The target is phosphoethanolamine N-methyltransferase from Eptatretus burgeri.

Target sequence: MRDFPENTFDVVYSQDAILYTMDKFSLFQKFHRWLKPTGRFIMCDFCCGEKPWSEEFQKFADQSGYILWTLSAMAKSLQDAGFAEVHVTDLNQEMVKSMNNYLKYFNDNQAEFVKNFSQAEYDDFVRIWKFREMALEANYYSWGLFEGKKNLL

Starting minibinder sequence: GVKLNGSGVSGRIALKALLKLLKSLDIKEVLVIFIQENPESESEDEDGKKFWQVVKLSTPELIKIVEEVLAEN

Folding the sequences together gives this model.
């Protein structure tokens, strides 16, 4: 990760990137340091439910290289990094709708997909998206929006 | 250039929250973090196989990008 001077940015915006980071707390400390005193963050990312997970979900996370924390663990880590007014919006149901829209799109366009790729590749895409949707519905997988301020100003 | 995901219901909510912030405050410097995959190169950072893209943008530039993405989706 590139480093920046402290007190540089008004906003840090992160989209679906933190799930790959092992040391999330250290990264949040960097975000806090890089922000101006009046600065804010907005982040959206994939998260998880409480353990135990199904064997299938654990394998999915391992194979994908995902380091998943719960919504509450993410929020606590942001607070521990010094952020004020940390607010979490659980958008799991909204992500389920998004996954269903993608599945309908794949189904409606199966012939074109197979023409350009293969039936095997199509089947694999559908299997993965269906698994993601099922994991969201079962609350093993989630997606959230995190907002906060560097300071209480 | 910068590629933000505004597809689906969830992505639109995140971008609308960002847009509201950008328009409501005197914001000049924004750091944007997203993932770019490069299958032909090896990652040498501590995050593994993925390359983070970290982009500094002015507020007018980012507003334009977000509004275009929201209009398309």

All structures here are computer models, and every effect on binding is predicted from them rather than measured.

The first candidate combines N5T and A17F. Under these mutations, the predicted affinity moves downward. In the baseline, binder loop residue N5 makes a backbone hydrogen bond to target Q15, while binder A17, in the first helix, grazes target I42, L145 and E147. Phenylalanine may be too bulky there, but the candidate cannot be placed reliably on the target, so neither mutation can be singled out. The starting design remains the baseline.

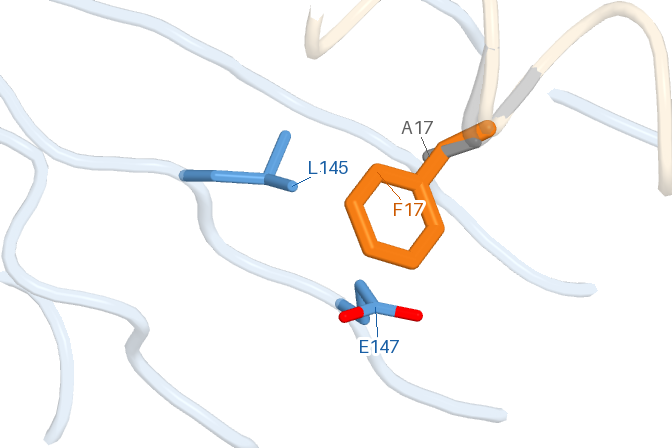
A17F near target L145 and E147, with the old side chain in gray, the new one in orange and target residues in blue. In every panel, a dashed line is a polar contact in that particular model; the description keeps to bonds found in a majority of the models.

The short version for N5Q: likely no change in binding. Glutamine lengthens this loop side chain but keeps its amide, and the backbone hydrogen bond to target Q15 persists. The position appears to tolerate the extra length without profiting from it, and N5 stays.

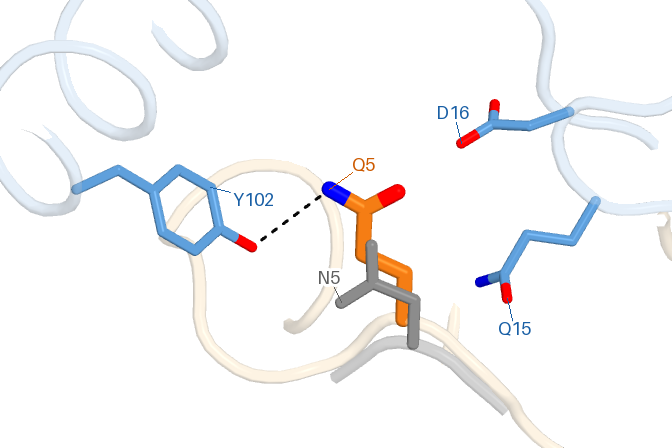
N5Q with target Q15, D16 and Y102.

Next come I33S and V54I, whose predicted consequence for complex formation is a gain. Binder position 33, in the first strand, pairs its backbone with target Y13 and Q15. Serine preserves that pairing and the packing against target S14, gives up contact with target F31, and adds a hydrogen bond to S14, a natural partner for a small hydroxyl. In the second strand, I54 rests against target M1 and F4 as valine did. Binder L4 also settles against target Y13 and Q15. This comparison cannot divide the credit, and both mutations enter the baseline.

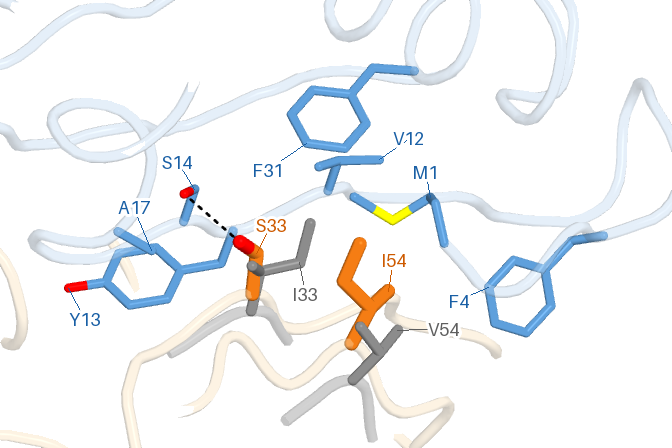
I33S and V54I with target M1, F4, Y13, S14 and F31.

With L15A and L31A, the modelled grip on the target loosens greatly. Binder L15 ordinarily reaches from the first helix to target Y13, and L31 from the first strand into a cluster of target F4, F9, V12 and W34. Alanine plausibly leaves both hydrophobic surfaces uncovered, although no dependable model of the complex emerges to confirm it. Both leucines are kept.

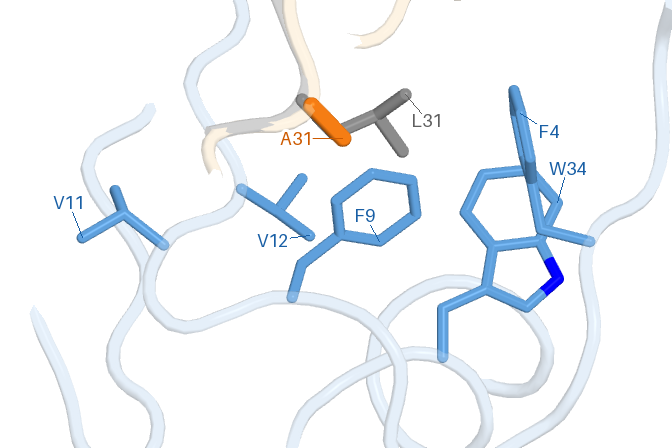
L31A with target F4, F9, V12 and W34.

Under I54P, the predicted affinity falls. Proline keeps contact with target F4 but exchanges target M1 for packing and a backbone hydrogen bond with R2. The hydrogen bond from binder S33 to target S14 disappears, as does the contact of binder W52 with target T21. Proline lacks an amide hydrogen and restricts the backbone, so it may distort the second strand. I54 stays.

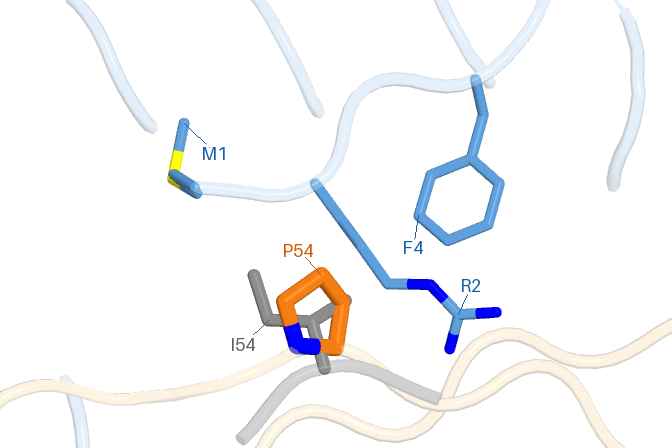
I54P with target M1, R2 and F4.

For L15F with L18I, both in the first helix, the short version is likely worse binding. Binder I18 still meets target Y13 and I42, but F15 only skims target Y13 and Q15, where leucine sat firmly against Y13. Binder L4 loses target Y13 too, and binder S7 no longer packs against target Y102. Shape may matter more than hydrophobic bulk here, though the mutations are not separated. Neither is adopted.

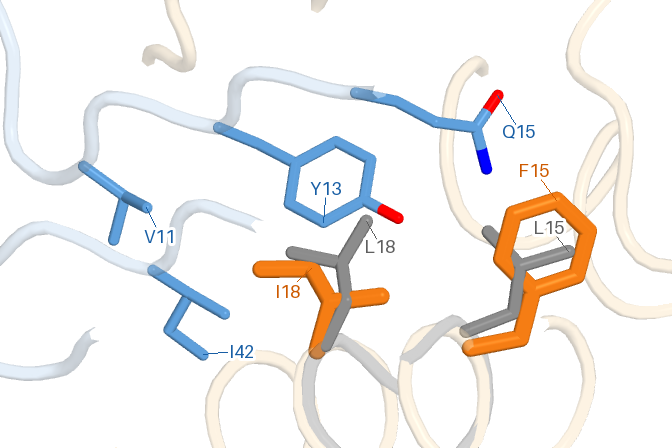
L15F and L18I with target V11, Y13, Q15 and I42.

The predicted consequence of E29G for complex formation is a large loss. Binder E29, at the start of the first strand, lies against target F9 and forms backbone hydrogen bonds with target D10 and V11. Glycine retains only a faint contact with D10. Farther away, binder L4 leaves target Y13 and Q15, and binder S10 leaves target E94. Removing the side chain may let the strand end fray, weakening its pairing. The baseline keeps E29.

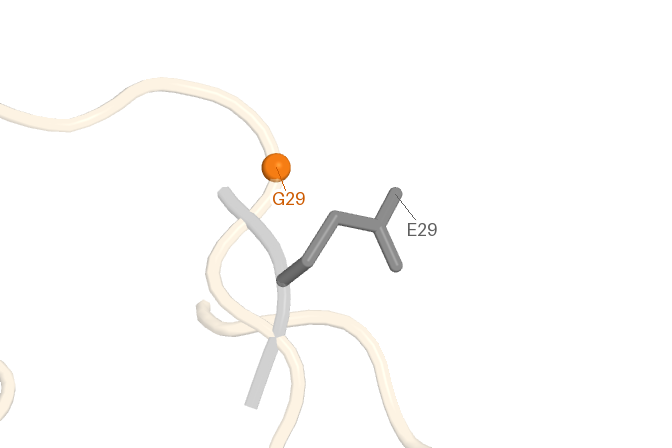
E29G, with the old binder overlaid on the new pose and no target residue near enough to be drawn.

The modelled grip of the L18V and K50W variant loosens sharply. In the helix, binder V18 still touches target Y13 and I42, although valine is shorter and less suited to helices than leucine. In the loop, binder K50 lay against target Y20, which W50 hardly reaches, and nearby binder W52 loses target T21. A rigid ring may fit less readily than the flexible lysine chain, but either mutation could be responsible. Both are dropped.

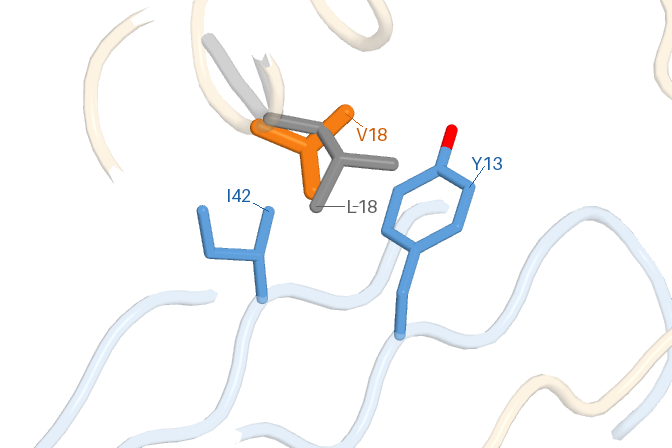
L18V with target Y13 and I42.

Under S10A and S33G, the computed affinity moves downward. In the helix, binder A10 keeps its packing with target E94, M95 and W143 and its backbone bond to target S98, but loses the side-chain bond to S98. In the strand, G33 keeps its backbone pairing but neither packs against nor bonds to target S14. New contacts from binder W52 to target F31 and binder I54 to target W34 come with losses at binder L4 and W52. At least one serine probably matters, and both are retained.

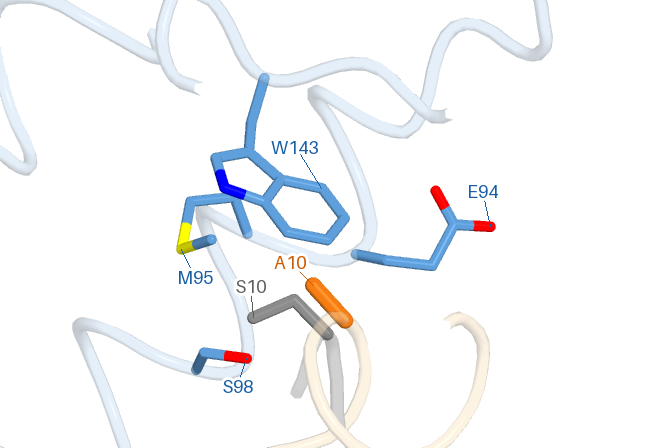
S10A with target E94, M95, S98 and W143.

The short version for I54V, which restores the starting residue: likely worse binding. Valine holds target F4 but here misses M1. Binder L31 gains target F31, while binder S7 and W52 lose their packing on target Y102 and T21. Because S33 is unchanged, this comparison shows that I54 contributes in its own right, presumably by covering the M1 and F4 patch more fully. It stays in the baseline.

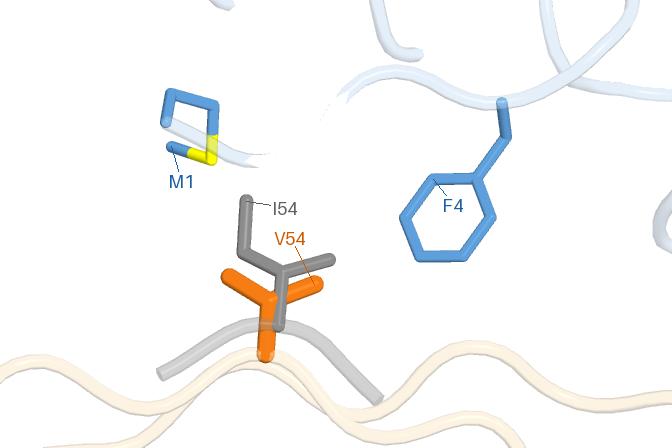
I54V with target M1 and F4.

For E29R, the expected consequence for complex formation is a large loss. Arginine preserves the packing on target F9 and the backbone bonds to target D10 and V11, so the local contacts do not explain the result. Distant packing is lost, between binder L4 and target Y13 and Q15, and between binder S7 and target Y102. Since glycine also fares badly, the glutamate itself may help position the binder. E29 remains.

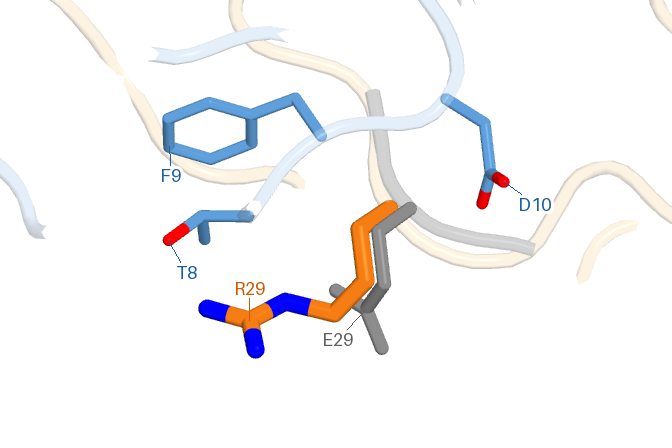
E29R with target T8, F9 and D10.

With A14R and L25F, the predicted grip loosens. In the helix, binder A14 touches only target C44, whereas arginine also reaches target Q15 and W143 and forms a salt bridge with target D16. Binder F25, in a loop, lies against target R40 as leucine did. Binder L31 gains target F31, but binder S10, L15 and L18 lose target E94, Y13 and I42, respectively. One or both larger side chains may be levering the helix away at a cost the salt bridge cannot repay. The baseline is unchanged.

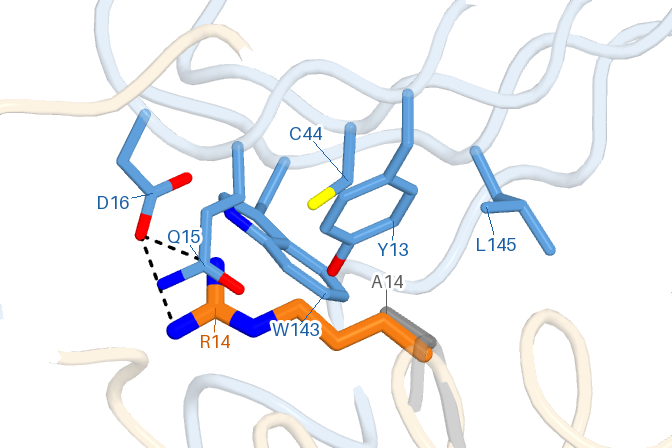
A14R with target Q15, D16, C44 and W143.

Under E46I, the predicted affinity moves strongly upward. Binder E46 sits in the loop between the strands and has no lasting contact with the target. Isoleucine packs against target Y20, which binder I35 and K50 also touch. An aromatic ring offers a good surface for a nonpolar side chain, whereas glutamate tends to stay in water, which probably explains the gain. E46I joins the baseline.

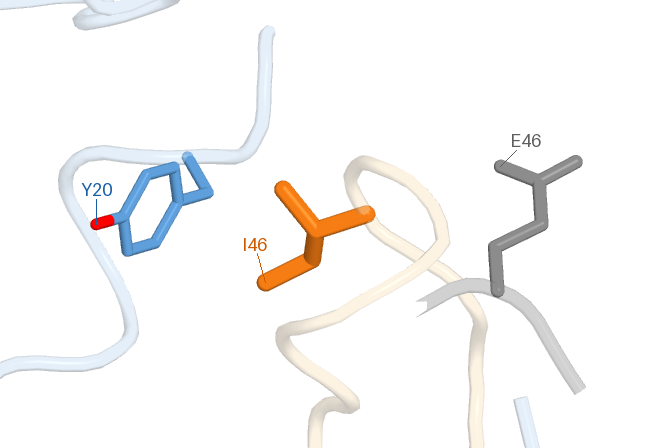
E46I with target Y20, the old binder overlaid on the new pose.

The short version for E44I: likely better binding. In the same loop, binder E44 only brushes target M1, while isoleucine packs against it, alongside binder W52 and I54. The flexible, nonpolar methionine side chain plausibly suits a hydrocarbon neighbour better than a carboxylate. E44I is carried forward as well.

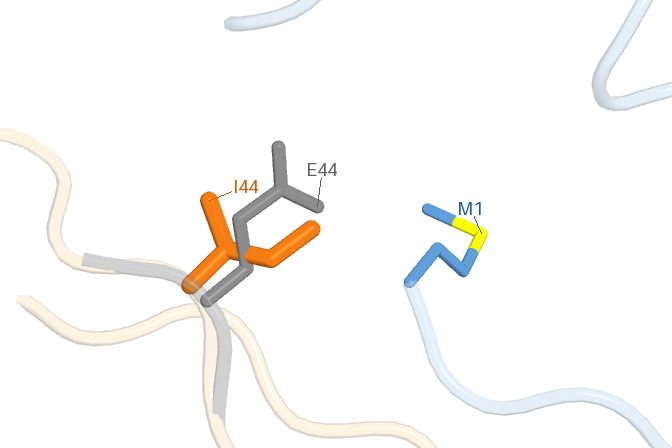
E44I with target M1.

The predicted consequence of E29K for complex formation is a large loss. Lysine keeps target F9 and D10 but loses the backbone pairing with target V11, and the binder shifts on the target. Some new packing appears, including binder A14 on target Y13, but binder L4 loses its contacts and binder S7 its hydrogen bond to target Y102. All the replacements tried at position 29 remove a negative charge and displace L4, which suggests that the charge matters, although no salt bridge accounts for it. E29 is kept.

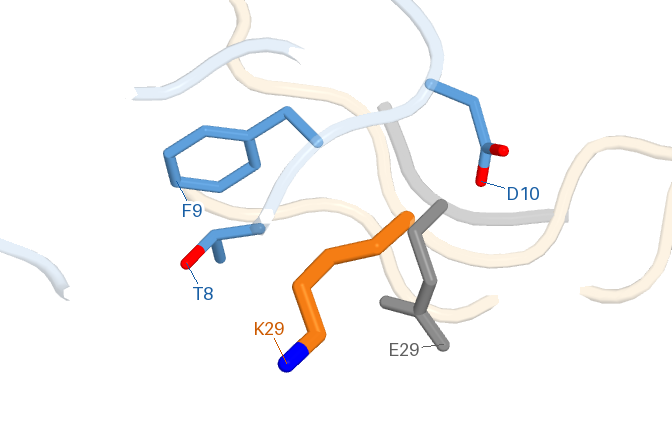
E29K with target T8, F9 and D10.

The modelled grip of the K28D and L31A variant loosens. Binder K28, just before the first strand, makes a backbone bond to target D10, while aspartate, possibly repelled by the like charge, makes no lasting contact. Binder A31 loses target F4, V12 and W34 and pairs with target D10 and V11 instead of V11 and Y13, as though the strand has slid along its partner. The shifted binder gains contacts through V9 and S10 but loses the L4 packing and the S7 hydrogen bond. Either mutation could drive the slip, and neither is adopted.

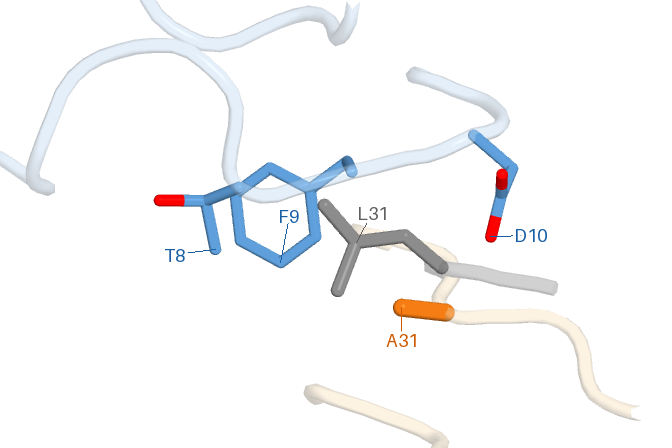
L31A with target T8, F9 and D10, the old binder overlaid on the new pose.

The best design carries I33S, E44I, E46I and V54I. It is predicted to bind far better than the starting design, and its interface is modelled with confidence.

Final sequence: GVKLNGSGVSGRIALKALLKLLKSLDIKEVLVSFIQENPESESIDIDGKKFWQIVKLSTPELIKIVEEVLAEN

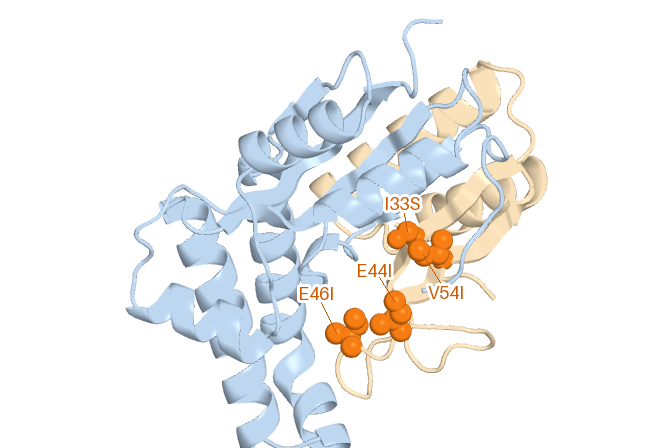
The whole final complex, with the target in pale blue, the binder in pale orange and side chains that differ from the start as orange spheres.

For this target, the predictions favor a binder whose first strand, from position 29 to 33, pairs with the target backbone between D10 and Q15. That strand does best with glutamate at 29, leucine at 31 facing the aromatic cluster of target F4, F9 and W34, and, among the combinations tried, serine at 33 beside target S14. In the helix, the favored designs keep serine at 10 for target S98, alanine at 14 and 17, and leucine at 15 and 18 over target Y13 and I42, although these preferences rest on paired mutations.

The clearest predicted gains come from isoleucine against hydrophobic target side chains: binder position 46 on target Y20, position 44 on target M1, and position 54 on target M1 and F4. The predictions argue against glycine or a positive charge at binder position 29 and against proline or valine at 54. More tentatively, they discourage trimming L31, enlarging the helix residues that face the target, and placing aspartate at 28 or tryptophan at 50.